The target is Tyrosine specific protein phosphatases domain-containing protein.

Target sequence: MSDNIISIIDLNSNLDETYERLKPKKHNIYWNVLDCYSVQDYKPITNNALLIRMLEPIRGNKCYDLDIKNINLYKEVVCIRCDDIEKQIQEQTILFNDNHAKQIQTTLYNNYDEIVVHCNAGISRSAGIMLAVAEYLNDTEMIDYINKCGFYMPNRYITKVLLNTLNKEVK

Starting binder sequence: NETEKKFEKVLKSLKIRSEHFLEHAQEPYLYAESDDSYEEKIQKVADAMKNFFANLFKRNKKYIDDYFAQ

Co-folded model of the target and the binder:
Amino acid sequence: MSDNIISIIDLNSNLDETYERLKPKKHNIYWNVLDCYSVQDYKPITNNALLIRMLEPIRGNKCYDLDIKNINLYKEVVCIRCDDIEKQIQEQTILFNDNHAKQIQTTLYNNYDEIVVHCNAGISRSAGIMLAVAEYLNDTEMIDYINKCGFYMPNRYITKVLLNTLNKEVK
Amino acid sequence: NETEKKFEKVLKSLKIRSEHFLEHAQEPYLYAESDDSYEEKIQKVADAMKNFFANLFKRNKKYIDDYFAQ
Repeated sequence: MSDNIISIIDLNSNLDETYERLKPKKHNIYWNVLDCYSVQDYKPITNNALLIRMLEPIRGNKCYDLDIKNINLYKEVVCIRCDDIEKQIQEQTILFNDNHAKQIQTTLYNNYDEIVVHCNAGISRSAGIMLAVAEYLNDTEMIDYINKCGFYMPNRYITKVLLNTLNKEVK
Repeated sequence: NETEKKFEKVLKSLKIRSEHFLEHAQEPYLYAESDDSYEEKIQKVADAMKNFFANLFKRNKKYIDDYFAQ
């Protein structure tokens, strides 16, 4: 019955593809939220790009990180290891925390022309990070796009924790 | 061969995004309100599914077309 999500996408005259740059009109910054396969070949558009990697915790001997083909094109790369959860479920799971948020905040003290965030599926953890950035910038177009375009289900706990951290450290 | 490599990564990306979405689609509270009727809940989940896959195919259409044009 309701086509609200499809209608919102249709109203956005420049729906950006997974492999294309997103750029809100209010802020002159390019951004993207990618899955672990798409990010492997992705090339940042600018020479001043930040890559944030939302990676799986390492458990035992297994590291499943995929390589980033164009890693040297990013000015900075930060890696955060947490589970895609919104509350502590089991003792061994890693909930996104203030230390993770501070690592991201510290990187954001530098000005970037481009921010790329990825996780495994490019839907929850990475979208949660980017939504926090959008809310910190108070960019309603960016906020609405992430929430309403139909590609993302942001991890709301990640968004909350990161946004709280960003707001504590003005500038 | 490069086109085939790129198409293979597109398929992997489609798979992982679709699996993640379908896992969360079992949680209707992500798309519907708790006080919605049963029929409203089903319709809202169905609409979210249609929208997600339509956008997924739209974003990958170029790579799919390139693969079948070679």

All structures and outcomes described here were computed, and none was measured.

## Trial 1: p.Leu56Phe

The swap p.Leu56Phe left the starting design about level by the score and was not kept. In binder helix 2, Leu56 had only grazed target Phe151, whereas Phe56 packed against it. The pose shifted, adding contacts such as binder Phe21 with target Ile123 but losing others, including binder Lys9 with target Asp41. These changes may have cancelled out.

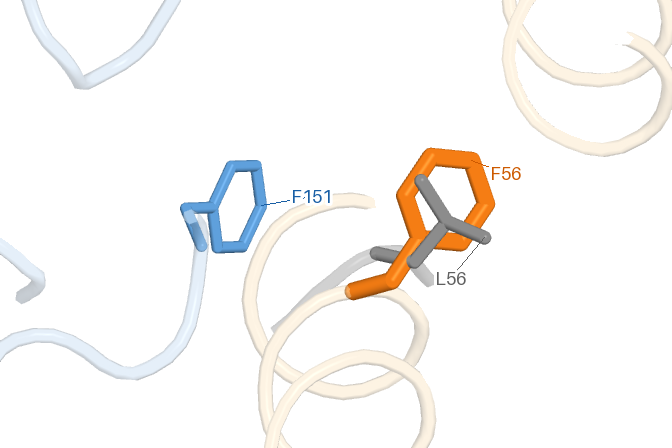
The swap p.Leu56Phe beside target Phe151, with the old side chain gray, the new one orange and the target blue. Only one of the repeated predictions is pictured each time, with dashes for its possible hydrogen bonds; the description keeps to bonds found in a majority of the models.

## Trial 2: p.His24Lys

With p.His24Lys, the binder outperformed the start in silico and became the best design so far. His24, in helix 1, had rested against target Met153. Lysine kept that contact and added a salt bridge to target Asp84, while in the shifted pose binder Arg59 gained a hydrogen bond to target Tyr152. Lysine plausibly suited the site because it combines a nonpolar stem with a positive tip.

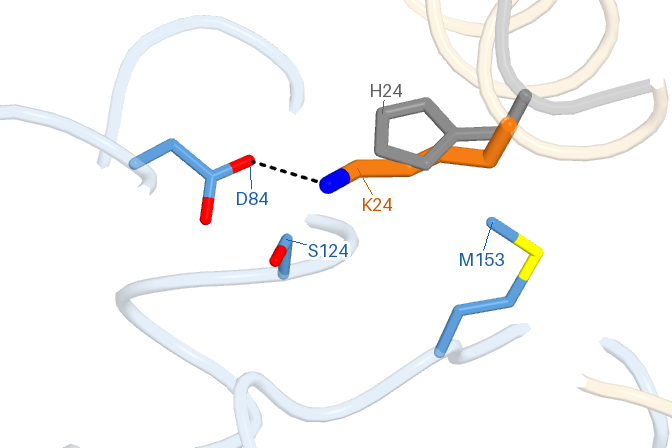
The swap p.His24Lys with target Asp84, Ser124 and Met153.

## Trial 3: p.Ser13Arg + p.Leu56Ile

The pair p.Ser13Arg + p.Leu56Ile was expected to reduce affinity and was dropped. Binder Ser13, in helix 1, had hydrogen-bonded to target Asp35 and Ser38, and binder Leu56 had lain against target Phe151. The variant could not be placed reliably, so its contacts were unknown. Arginine may have been too large, but neither swap was tested alone.

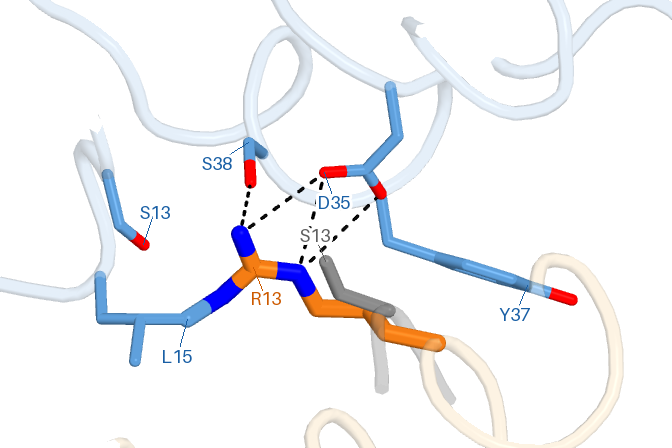
The binder swap p.Ser13Arg near target Asp35, Tyr37 and Ser38.

## Trial 4: p.Ile16Tyr + p.Leu30Phe

Combining p.Ile16Tyr + p.Leu30Phe in helix 1 gave a design that was inferior by the score and was set aside. Binder Ile16 had packed against target Asp35, Tyr37 and Asn120, while binder Leu30 had scarcely reached target Met153. No dependable model of the new complex emerged, and the two effects could not be separated.

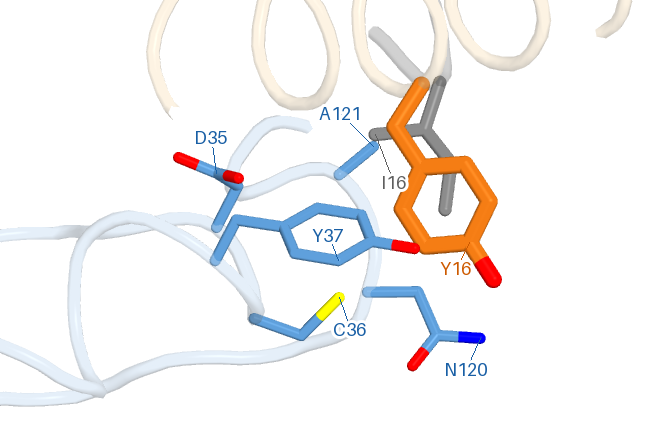
The swap p.Ile16Tyr among target Asp35, Tyr37, Asn120 and Ala121.

## Trial 5: p.Ile16His

The single swap p.Ile16His underperformed in silico and was also discarded. Again the binder's placement was uncertain, leaving no contacts to compare with those of Ile16. Both substitutions at this position introduced a ring, which suggested that the surface by target Tyr37 and Asn120 preferred a branched aliphatic side chain.

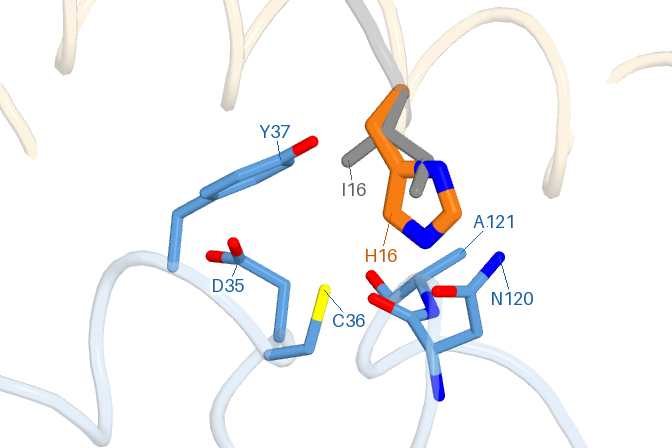
The p.Ile16His variant laid onto the earlier design's pose, near target Asp35, Tyr37 and Asn120.

## Trial 6: p.Leu56Phe

Repeated on the Lys24 design, p.Leu56Phe was far superior by the score and was carried forward. Both leucine and phenylalanine packed against target Phe151, but the pose moved. Binder Ile16 gained target Ala121, binder Phe21 gained target Ile123 and Gly150, and binder Phe52 lost target Ile123.

The larger ring may have seated the helices more favorably. Since the same swap had made little difference in trial 1, its predicted value depended on the residue at binder position 24.

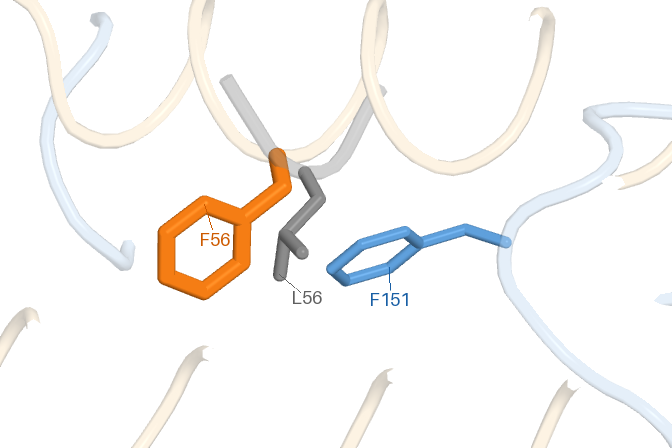
The swap p.Leu56Phe next to target Phe151.

## Trial 7: p.Lys6Asp

Predicted affinity hardly changed with p.Lys6Asp, so the lysine stayed. In helix 1, Lys6 had made only marginal contact with target Asp41. Aspartate put a second negative charge near that residue, and the pose shifted. Like charges repel, but this position was perhaps too peripheral for that to matter.

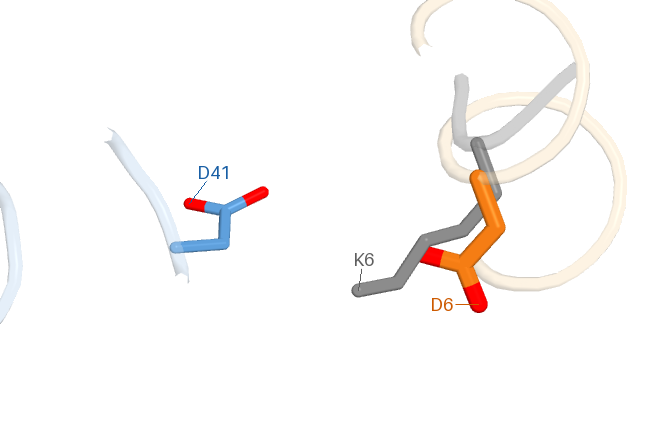
The swap p.Lys6Asp beside target Asp41.

## Trial 8: p.Arg17Lys + p.Asn55Ala

The variant p.Arg17Lys + p.Asn55Ala was expected to be a much weaker binder and was not retained. In helix 1, Lys17 preserved arginine's salt bridge to target Asp35 and its packing, but exchanged hydrogen bonds to the target backbone at Val33 and Gly122 for one at Ala121. In helix 2, Ala55 lost asparagine's bond to the backbone of target Cys149 and most of its contact with target Phe151.

The pose also shifted, separating binder His20 from target Asp84 and binder Phe21 from target Gly150 and Phe151. Either swap, or their combination, could have been responsible.

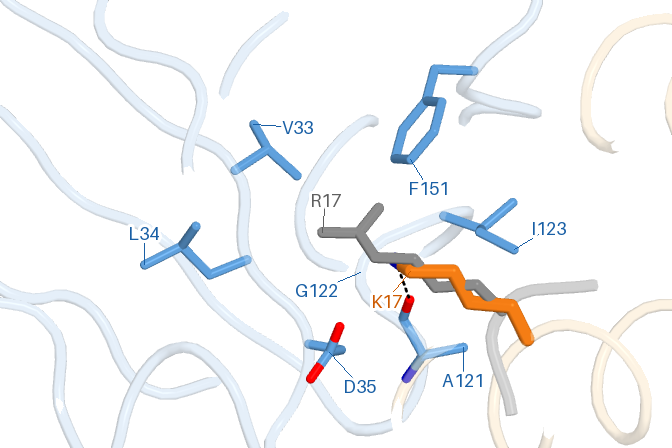
The swap p.Arg17Lys with target Val33, Asp35, Ala121, Gly122, Ile123 and Phe151.

## Trial 9: p.Pro28Lys + p.Asn55Ile

Together, p.Pro28Lys + p.Asn55Ile were expected to enhance affinity, and both entered the best design so far. Binder Lys28 touched target Met153, as proline had. Binder Ile55 gave up the bond to the backbone of target Cys149 but stayed against target Phe151. In the adjusted pose, binder Lys6 formed a salt bridge with target Asp41.

Removing proline may have relaxed helix 1, and isoleucine may have suited its aromatic neighbor, but neither swap could be credited individually.

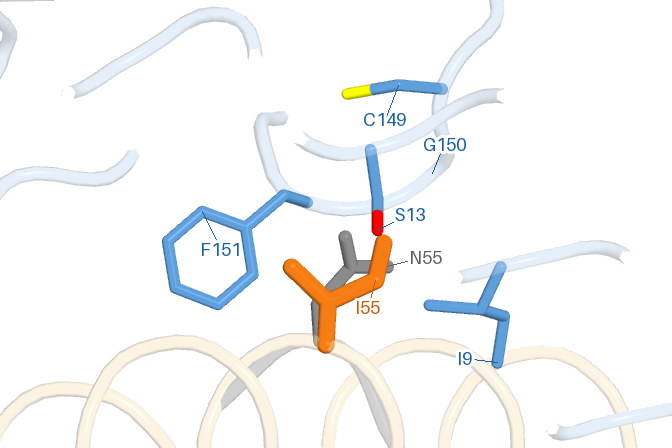
The swap p.Asn55Ile near target Cys149, Gly150 and Phe151, with the old binder laid onto the new pose.

## Trial 10: p.Arg59Gln

By the score, p.Arg59Gln roughly matched the best design so far and did not replace it. Arg59, in helix 2, had hydrogen-bonded to target Tyr145 and Tyr152 and leaned on target Phe151. Glutamine kept only the packing, and the bridge from binder Lys6 to target Asp41 also disappeared. Those polar contacts therefore seemed dispensable.

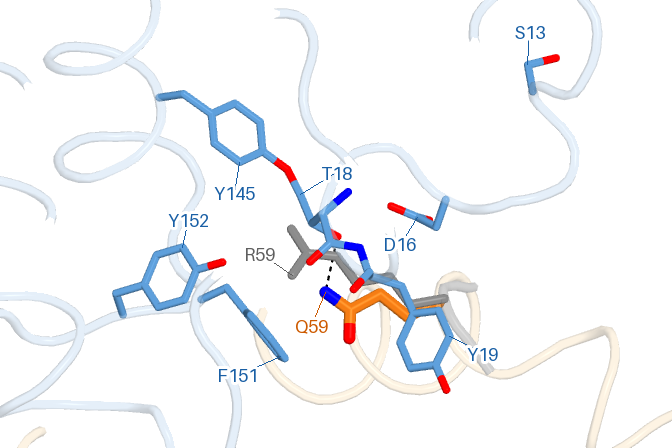
The swap p.Arg59Gln with target Tyr145, Phe151 and Tyr152.

## Trial 11: p.Arg59Met

The swap p.Arg59Met was about neutral in silico and was not adopted. Methionine lay against target Phe151 without bonding to either tyrosine, and binder Phe21 lost contact with target Tyr152. A positive charge did not appear necessary at binder position 59.

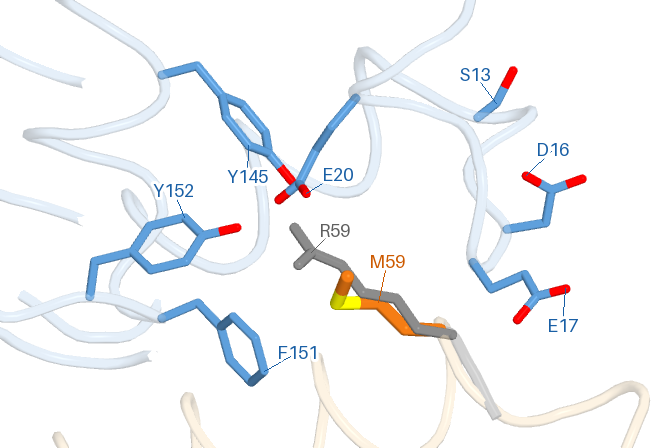
The swap p.Arg59Met near target Glu17, Tyr145, Phe151 and Tyr152.

## Trial 12: p.Ser13Tyr

Introducing p.Ser13Tyr made the binder far inferior by the score, so serine remained. Tyrosine packed against target Tyr37 and Ser38 but lacked serine's hydrogen bonds to target Asp35 and Ser38. Binder Arg17 also lost its bonds to the target backbone and binder Lys6 its salt bridge, although binder Ile55 gained target Gly150. Consistent with trial 3, the site seemed to favor a small polar side chain.

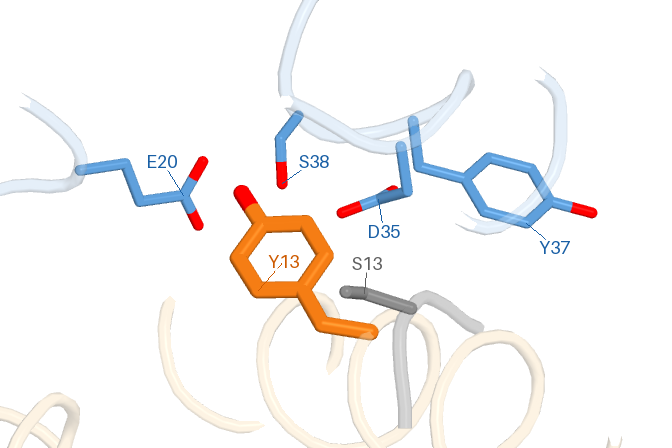
The binder swap p.Ser13Tyr with target Glu20, Asp35, Tyr37 and Ser38.

## Trial 13: p.Arg17Asn

Little change in affinity was predicted for p.Arg17Asn, and it was not taken forward. Binder Arg17 had made a salt bridge with target Asp35, bonded to the backbone of target Val33 and Gly122, and packed against target Asp35, Ile123 and Phe151. Asparagine retained only the packing against Asp35, and binder Ser13, Ile16 and Phe21 also lost contacts. The contacts did not explain why this cost so little.

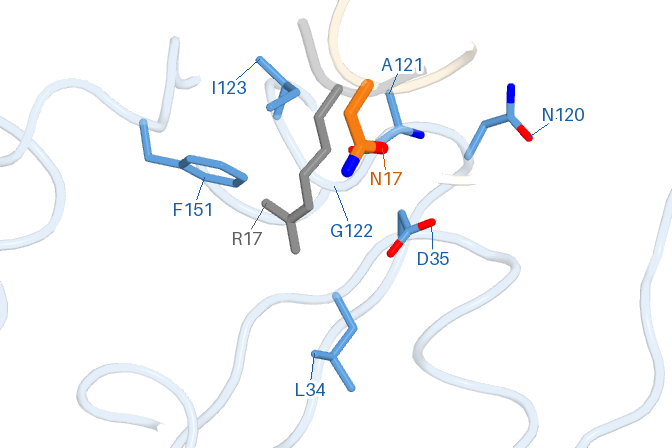
The swap p.Arg17Asn among target Asp35, Gly122, Ile123 and Phe151.

## Trial 14: p.Arg59Pro

The p.Arg59Pro variant underperformed in silico and was left behind. Proline lost the contacts with target Tyr145, Phe151 and Tyr152, merely brushing target Asn4 in a shifted pose. Glutamine and methionine had shed the same hydrogen bonds without penalty, so a likelier cause was that proline, which lacks a backbone amide hydrogen, disturbed helix 2.

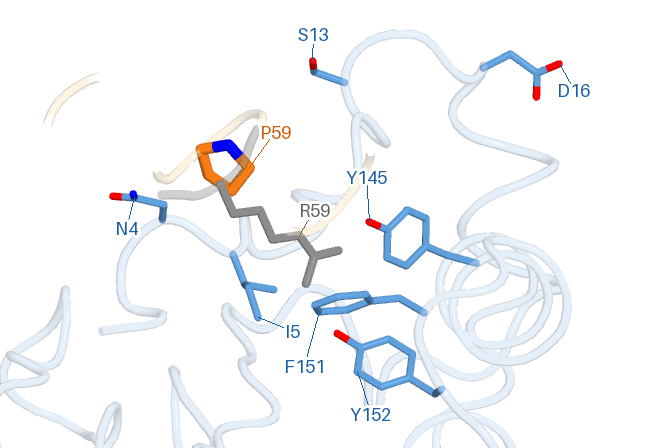
The swap p.Arg59Pro with target Asn4, Tyr145, Phe151 and Tyr152.

## Trial 15: p.Arg17Leu

With p.Arg17Leu, the design was expected to be a weaker binder, and arginine was kept. Leucine packed against target Asp35, Ala121, Ile123 and Phe151 but made none of arginine's polar bonds. The losses elsewhere matched those with asparagine, which had been tolerated. The penalty may thus have come from placing a wholly nonpolar group against the charge of target Asp35.

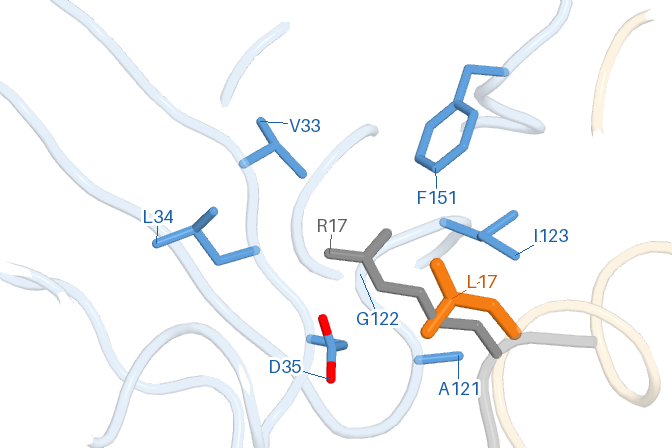
The swap p.Arg17Leu beside target Asp35, Ala121, Ile123 and Phe151.

## Trial 16: p.Phe21Tyr + p.Arg59Asn

The pair p.Phe21Tyr + p.Arg59Asn was about even by the score with the best design so far, which stayed unchanged. In helix 1, Tyr21 preserved phenylalanine's packing against target Ile123 and Gly150 through Met153, and added a hydrogen bond to the Gly150 backbone. Binder Asn59 lost arginine's hydrogen bonds and only skimmed target Glu17, Thr18 and Phe151. The swaps may each have been neutral or may have offset one another.

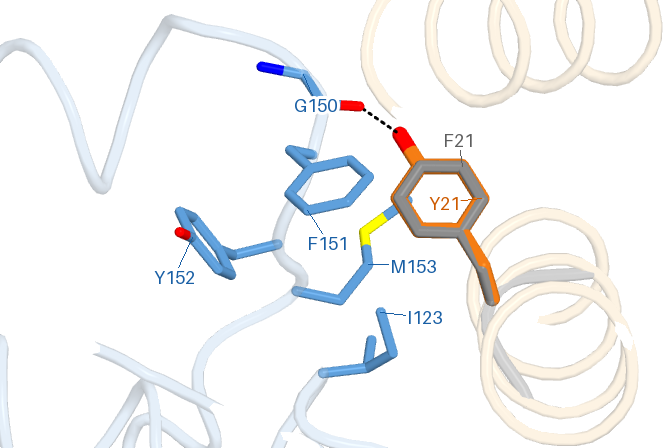
The swap p.Phe21Tyr with target Ile123, Gly150, Phe151, Tyr152 and Met153.

## What the predictions favored

The best design overall carried p.His24Lys + p.Pro28Lys + p.Asn55Ile + p.Leu56Phe. It far outperformed the start in silico, and its interface was modelled with confidence.

Final binder sequence: NETEKKFEKVLKSLKIRSEHFLEKAQEKYLYAESDDSYEEKIQKVADAMKNFFAIFFKRNKKYIDDYFAQ

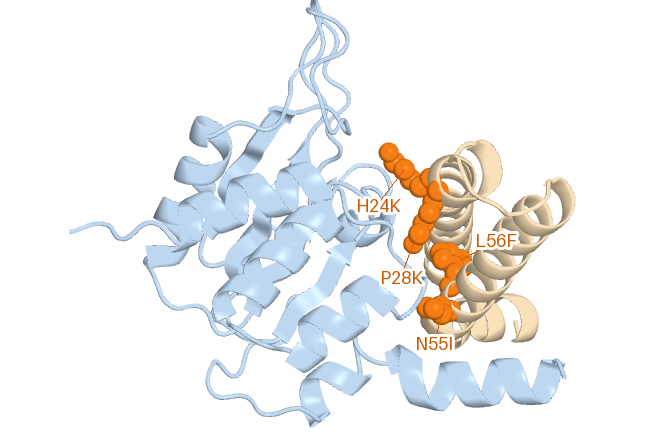
The final complex, with the target pale blue, the binder pale orange and side chains that differ from the start as orange spheres.

The predictions favored nonpolar cover for target Phe151, supplied by binder Phe21, Phe52, Ile55 and Phe56, with Phe21 also reaching target Ile123 and Met153. Phe56 helped only once Lys24 was present, and Ile55 was supported only together with Lys28.

Along binder helix 1, they favored a small hydrogen-bonding serine at position 13 for target Asp35 and Ser38, a branched aliphatic residue at 16 against target Tyr37, and lysine at 24 for target Asp84. At binder position 17, beside target Asp35, arginine and asparagine served about equally. Binder positions 6 and 59 were more permissive despite their polar contacts.

The predictions argued against bulk at binder position 13, rings at 16, leucine at 17, proline at 59, and the combination of Lys17 with Ala55.